Mutating a nanobody against a Streptomyces TnsA-like subunit

The target is the TnsA-like heteromeric transposase endonuclease subunit from Streptomyces.

Target sequence: MDDLAVASTGFTAYSQQLDLGEQWPARWTTTWKVGRTSVVHAVRDLAEVDVSQCTPVRRFTWRTDQYHRPGLEYLVTTDRHHGFESFEEERLLLVTDFAAGLVEALSQPFRLRLRAGGRRVEHTPDYLLLTDSGPYLVDVRPADRIRSADALKFAATAEVALAAGWNYSVVTGWRRYALGTVDALSAERRDLPDVLGTQGQLIEAVAHEPMPFGDLVGQCRYPAIARAHASHLMWHRYMGVDLSGPYGDWSLVRLAERGRRWGRER

Starting nanobody, numbered sequentially along the chain: QLQLVESGGGLVQAGGSLRLSCTASGSVYAMGWFRQGPGKEREFVASIIWNVDSTYYADSVKGRFTISRDNAKNTLYLQMNSLKSEDTAVYYCAAEALFSEDEEFDHWGKGTRVTVSS

In silico complex, binder last:
Amino acid sequence: MDDLAVASTGFTAYSQQLDLGEQWPARWTTTWKVGRTSVVHAVRDLAEVDVSQCTPVRRFTWRTDQYHRPGLEYLVTTDRHHGFESFEEERLLLVTDFAAGLVEALSQPFRLRLRAGGRRVEHTPDYLLLTDSGPYLVDVRPADRIRSADALKFAATAEVALAAGWNYSVVTGWRRYALGTVDALSAERRDLPDVLGTQGQLIEAVAHEPMPFGDLVGQCRYPAIARAHASHLMWHRYMGVDLSGPYGDWSLVRLAERGRRWGRER
Amino acid sequence: QLQLVESGGGLVQAGGSLRLSCTASGSVYAMGWFRQGPGKEREFVASIIWNVDSTYYADSVKGRFTISRDNAKNTLYLQMNSLKSEDTAVYYCAAEALFSEDEEFDHWGKGTRVTVSS
């Protein structure tokens, strides 16, 4: 995920405006929804939160510039639909599903409340992602939409994440070609029956040496079926392409580490 | 709608004590007490964040007033000791909803009068 996203770091200077004196984790609060009820935890007590029992703190928010319906994005990794309220949030969910290691995604996980410099500061992060490498708290905001008030909220959220032992990022965009490739592969990310054994043939072909995508699928008995299976194998990280350039028939496809274990994982 | 009902006000001599109560009809993030004396603006007295161990007091009442809660009764208390004539005011219970957009105390009771005679 970090090699696909562009993140802000300018907000970190705003931590100087926060009251991080002794006992600050007892003074700042997070409010969570658990089923039909709500609970408040001080930051010091975040280890007590069972995130798997939590639901988004906002159910439905209309803005004048939003789509008619906030959307649901299916994630193969979790086998569930997850809500989003913007195009950039949908892109985050898609990239997260591709990046692997996702265990759970909670949109709008909690409402953070604190005081800084005598004024009230509140923030609801966009996502809490539970991953194999630990929890990731994520805000998604285009760089030209980050004002000083937003930077203060992000700095406070980063301190909460640090206190909880979580990772935190403010995602401002995506690497130029990476999102387009991930999006193209996503068409074949779901279960894809392989009655002809095409996936094994593709793995075998690239195990010898990397080869152009068009050549790889063109050498199969049914090239259109092979295109779908190659895309599926690349989505699931059995094979790979360079995400720093355009994706197409000339893209060099190579065996990925998971592909070296093909027979063992099957 | 969240409803707040105060009780416990009355007349008391200086140096005396009173206990105010406020029952909330629903869940809250925080509750507190404000007061408005004759010819004065409403001022903060004390507050508590409901689910965590955090209480706050105005300097003028520290050491004399104690805020507390009873979760089972959904009731806020203010124990007022060593009362002074300056404590004469209408005392208002206030609450902040769990997911209020306005972030400050946004629900108010009708108030209960406390008069401290010298």

All structures and binding outcomes here are computed predictions, and none comes from an assay.

The starting binder has no reliably modelled position on the target, so its Y29 has no assignable contacts. Is Y29E expected to enhance or reduce affinity? It is expected to reduce it, and the starting design remains the incumbent, the best so far. The variant cannot be placed reliably either, so no contact explains the loss.

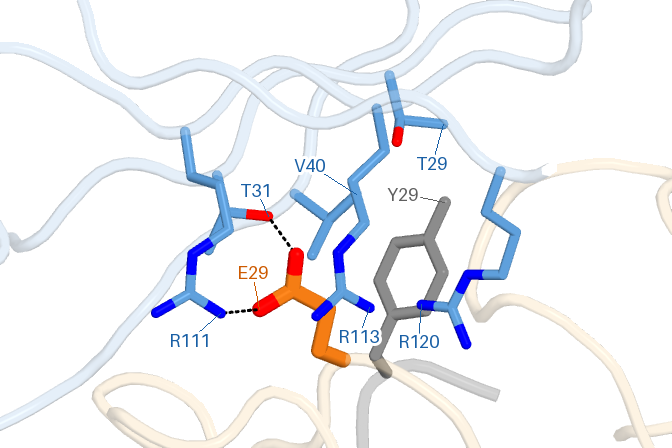
Y29E is shown with target T29, V40 and R113, with the old side chain in gray, the new one in orange and target residues in blue. Each close-up shows one of several predicted models, with close polar atoms joined by dashes; the description keeps to bonds found in a majority of the models.

Binder S54 likewise has no known partner. If the binder carried S54Y, would binding get stronger? Yes, it is predicted to, and this variant becomes the incumbent. The complex is now well defined, with Y54 against A26 and R27 in a target helix. The ring probably supplies a packing surface that serine lacks.

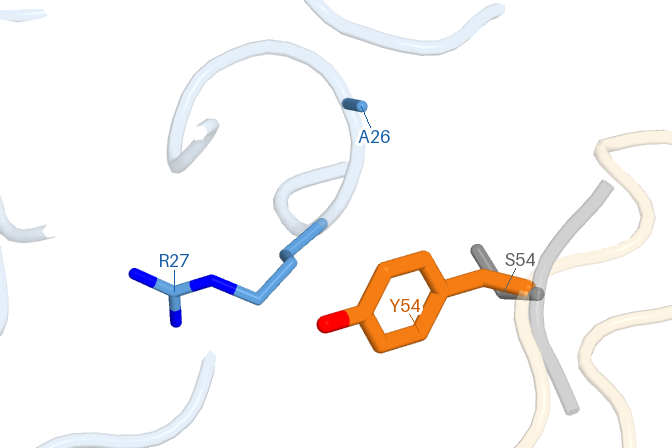
S54Y is shown with target A26 and R27.

Binder V52 rests against target T29, V40, H41 and A42, while the backbone of L98 hydrogen-bonds to target R113. In which direction does V52S/L98Q push predicted binding? Steeply downward, and the binder loses its defined placement. Both mutations replace hydrophobic side chains with polar ones, which may weaken packing, but their effects cannot be separated.

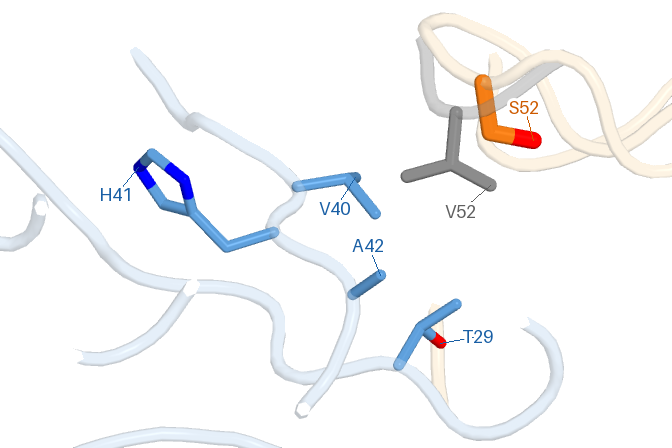
V52S is shown on the earlier design's pose, with target T29, V40, H41 and A42.

What consequence does V52M alone have, at that same patch of target strands? Predicted binding becomes much weaker, again without a reliable pose. Methionine is also hydrophobic, so the site seems to need valine's compact, branched shape as well.

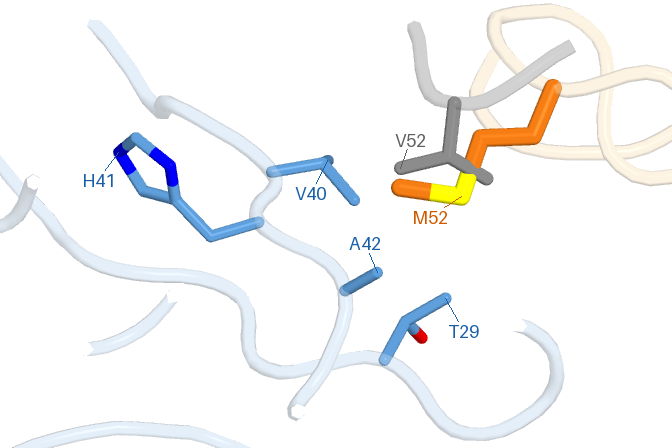
V52M is shown with target T29, V40, H41 and A42.

Binder S100 makes a backbone hydrogen bond to target R111, and D102 has no steady partner. Does the S100Y/D102G variant lose or gain affinity? It gains a great deal in the prediction and becomes the incumbent. Y100 keeps the backbone bond, lies against target V57, R58 and R111, and hydrogen-bonds to T124, while G102 adds a backbone bond to R111. Binder V52 loses target V40, and L98 loses its bond to R113. The added ring or glycine's flexibility could each help, and neither is tested alone here.

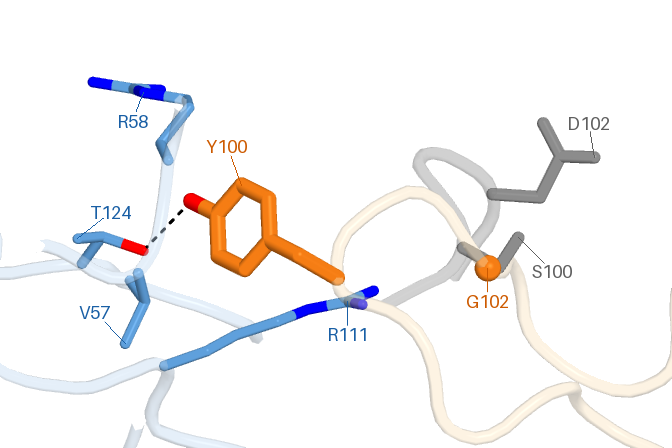
S100Y/D102G is shown with the old binder laid onto the new pose, beside target V57, R58, R111 and T124.

Binder Y29 now hydrogen-bonds to target T29 and touches T29, V40 and R113, while Y54 covers target A26 and R27. In the model, does Y29V/Y54L tighten or loosen the complex? It loosens it greatly, leaving no trustworthy pose. Smaller aliphatic side chains apparently cannot replace one or both rings.

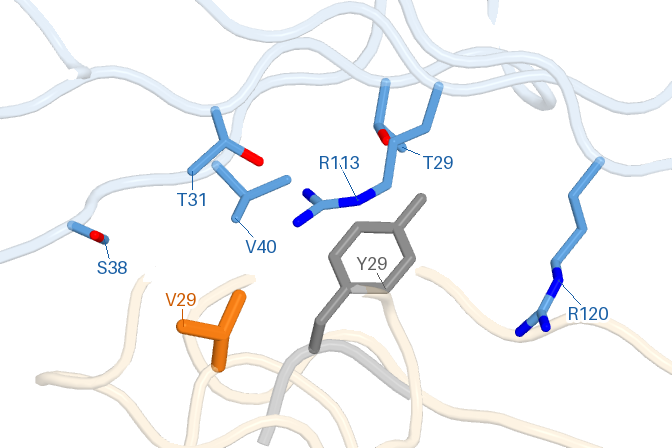
Y29V is shown with target T29, V40 and R113.

Y29F keeps the ring that touches target T29, V40 and R113 and removes only its hydroxyl. Is it expected to enhance or reduce affinity? It is expected to reduce it sharply, and the binder's placement becomes uncertain. This suggests that the hydrogen bond to target T29 helps anchor the interface.

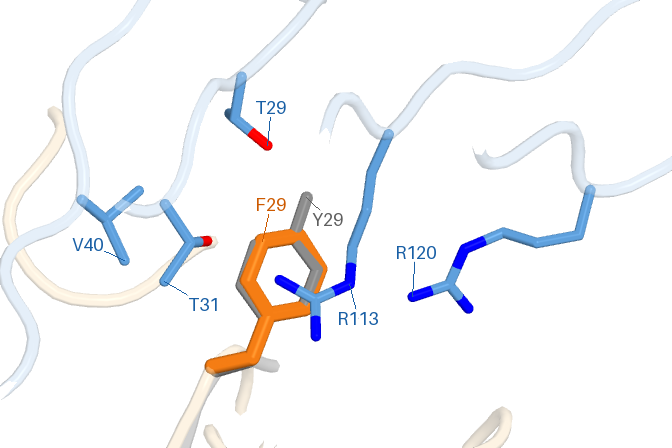
Y29F is shown with target T29, V40 and R113.

Binder N51 touches target V40, while F99 only grazes target R111 and R113. If the binder carried N51Q/F99D, would binding get stronger? Yes, the model says it would, and both mutations join the incumbent. Q51 still touches V40 and now hydrogen-bonds to its backbone, perhaps through its longer reach. D99 remains marginal, although its negative charge may suit the nearby arginines. Either mutation could account for the gain.

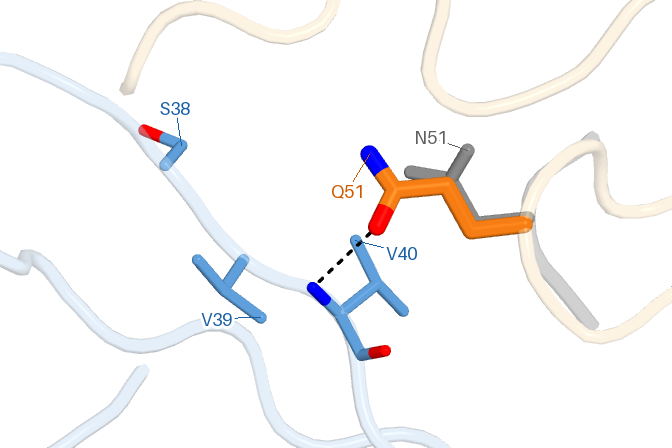
N51Q is shown with target S38, V39 and V40.

Binder I49 sits against target T29. In which direction does I49Y push binding? Predicted binding stays about where it is, so the incumbent keeps I49. Y49 touches target R27 and T29 and hydrogen-bonds to the R27 backbone. Binder Q51 gains a bond to the target S38 backbone, and V52 trades target T29 for V40. The added contacts bring no clear benefit.

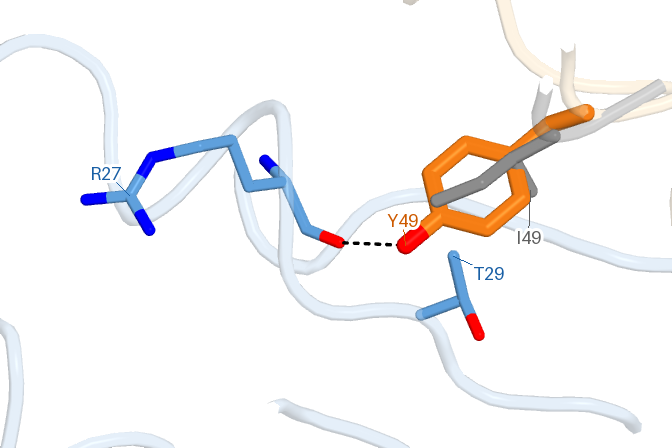
I49Y is shown with target R27 and T29.

Binder Y54 lies on target A26 and R27, and L98 on target S38. What consequence does Y54H/L98I have? Modelled binding becomes weaker. H54 touches A26 and bonds to its backbone but loses R27, while I98 keeps S38 and makes a backbone bond to target R113. Binder Q51 and D99 gain bonds to S38, V52 exchanges target T29 and A42 for V40, and Y100 loses target V57. Lost packing may outweigh the new hydrogen bonds, though neither mutation can be singled out.

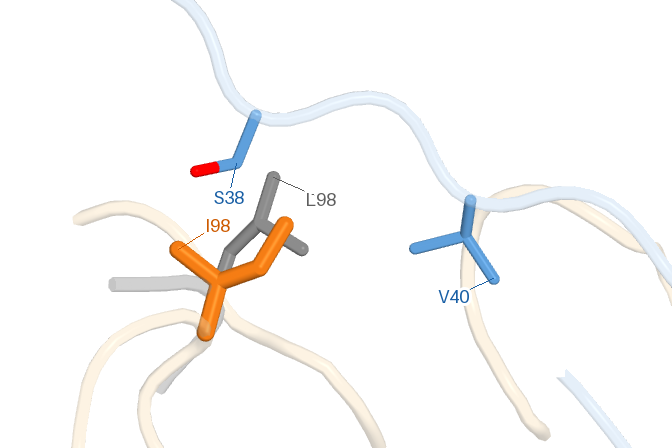
L98I is shown with target S38 and V40.

Binder E96 forms salt bridges with target R111, R113 and R120, close to the like-charged E122. Does the E96G variant lose or gain affinity relative to the incumbent? It is predicted to lose heavily. G96 has no steady contact, binder I49 leaves target T29, and Y100 leaves target V57 and R58, although L98 regains its backbone bond to R113. The carboxylate probably holds the loop against the arginine cluster, outweighing any repulsion from E122.

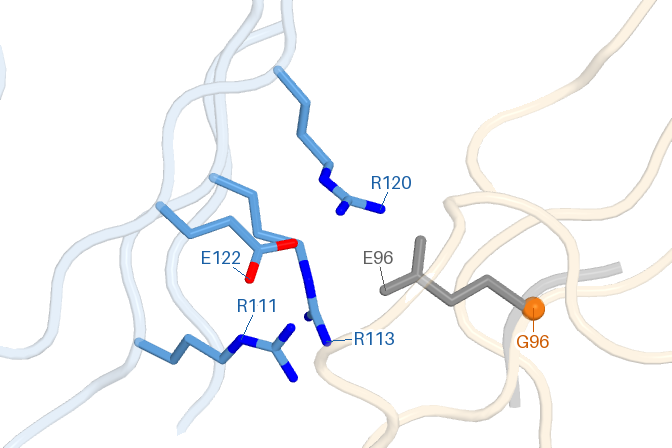
E96G is shown with target R111, R113, R120 and E122.

Binder Y100 contacts target V57, R58, R111 and T124. In the model, does Y100D tighten or loosen the complex? Neither to any clear degree, and Y100 stays. D100 only brushes target R58, R59 and R111. Attraction to these arginines may offset the lost contacts, or the ring may contribute less than its contacts suggest.

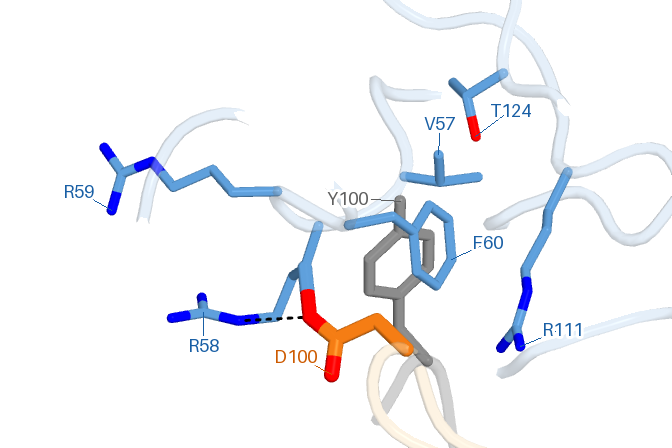
Y100D is shown with target V57, R58, R59, R111 and T124.

Is Y54F, on the ring that meets target A26 and R27, expected to enhance or reduce affinity? It is expected to do neither, and the incumbent stands. F54 touches both residues, so the ring seems to do the work here, whereas binder position 29 also needs its hydroxyl.

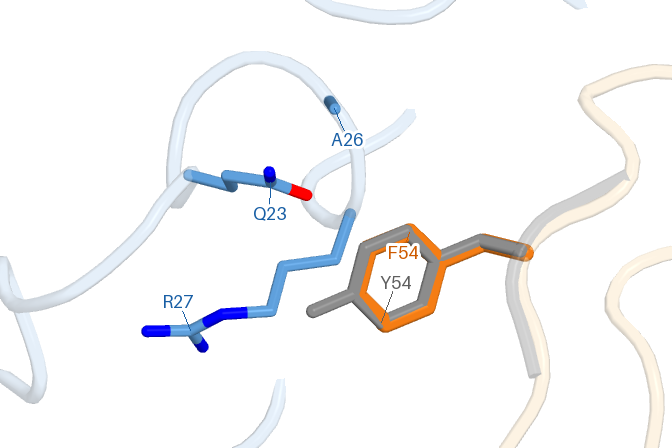
Y54F is shown with target Q23, A26 and R27.

Binder Y29 hydrogen-bonds to target T29 and Y100 to target T124, each with its ring packed nearby. If the binder carried Y29D/Y100D, would binding get stronger? No, it is predicted to weaken greatly, with no dependable pose. Since Y100D alone changes little, Y29D is the likely cause.

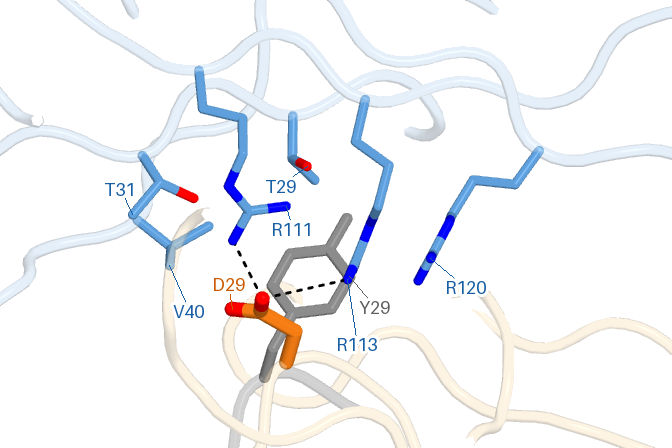
Y29D is shown with target T29, V40 and R113.

Binder Y29 and E96 both meet target R113, one by packing and the other by a salt bridge. In which direction does Y29H/E96L push computed binding? Far downward. H29 touches target T29 and R113 without the hydrogen bond, and L96 scarcely reaches R113 and R120. The binder shifts, bringing its Y56 onto target R115 and L98 onto target T31 and V40, while its I49, Q51 and Y54 lose contacts. Removing both polar anchors probably explains the drop.

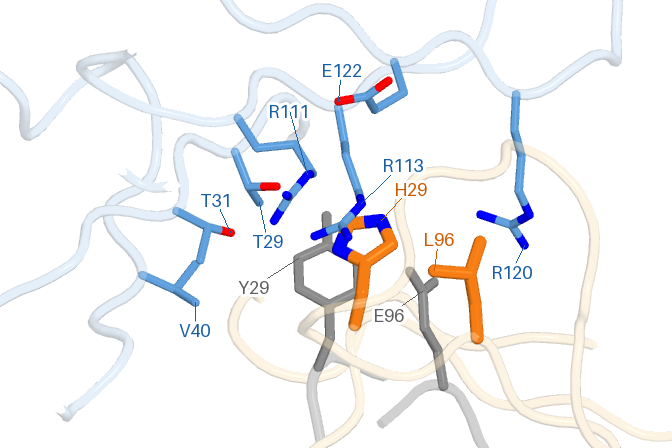
Y29H/E96L is shown with target T29, R111, R113 and R120.

With binder Y29 against target T29, V40 and R113, and Y100 against target V57, R58 and R111, what consequence does Y29D/Y100Q have? Predicted binding becomes much weaker. In a shifted pose, D29 forms a salt bridge with R113 but sits near target E122, and Q100 makes a backbone bond to target R120. Binder E96, E103 and E104 gain contacts at target R120 or R115, but E96 loses its bridge to R111, I49 leaves T29, and Q51 loses its bond to V40. A new charge pair appears to be a poor substitute for tyrosine's fit at position 29.

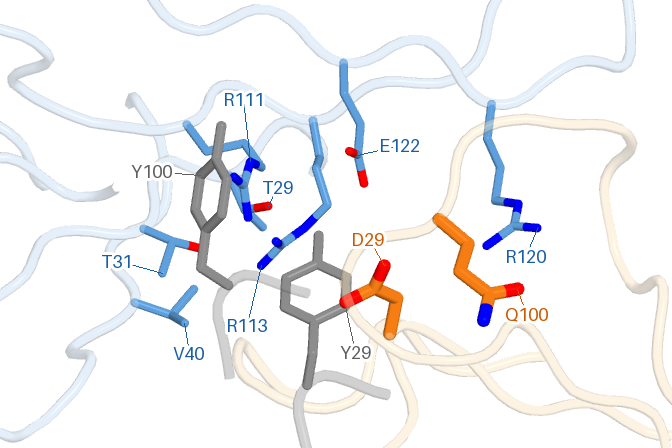
Y29D/Y100Q is shown with target T29, R113, R120 and E122.

The best design overall carries N51Q/S54Y/F99D/S100Y/D102G. It is predicted to bind far better than the start, with a confidently modelled interface.

Final sequence: QLQLVESGGGLVQAGGSLRLSCTASGSVYAMGWFRQGPGKEREFVASIIWQVDYTYYADSVKGRFTISRDNAKNTLYLQMNSLKSEDTAVYYCAAEALDYEGEEFDHWGKGTRVTVSS

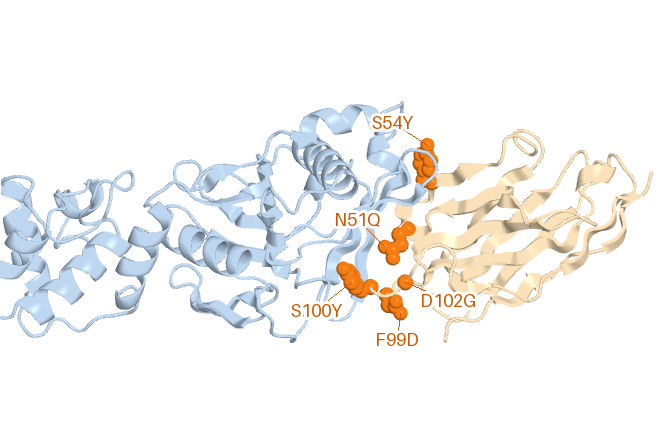
The final complex is shown with the target in pale blue, the binder in pale orange and side chains that differ from the start as orange spheres.

The predictions favor a binder with tyrosine at 29, hydrogen-bonded to target T29, and glutamate at 96, facing target R111, R113 and R120. Binder E104 extends this charge pairing to target R115 and R120, though no variant tests it. They also favor compact valine at 52 against the target strands and a tyrosine or phenylalanine ring at 54 against the helix. Binder Q51 with D99, and Y100 with G102, help as pairs, although position 100 also accepts aspartate, and position 49 accepts tyrosine. The changes to avoid are replacing Y29, even with phenylalanine, lengthening V52 to methionine, and removing the charge of E96.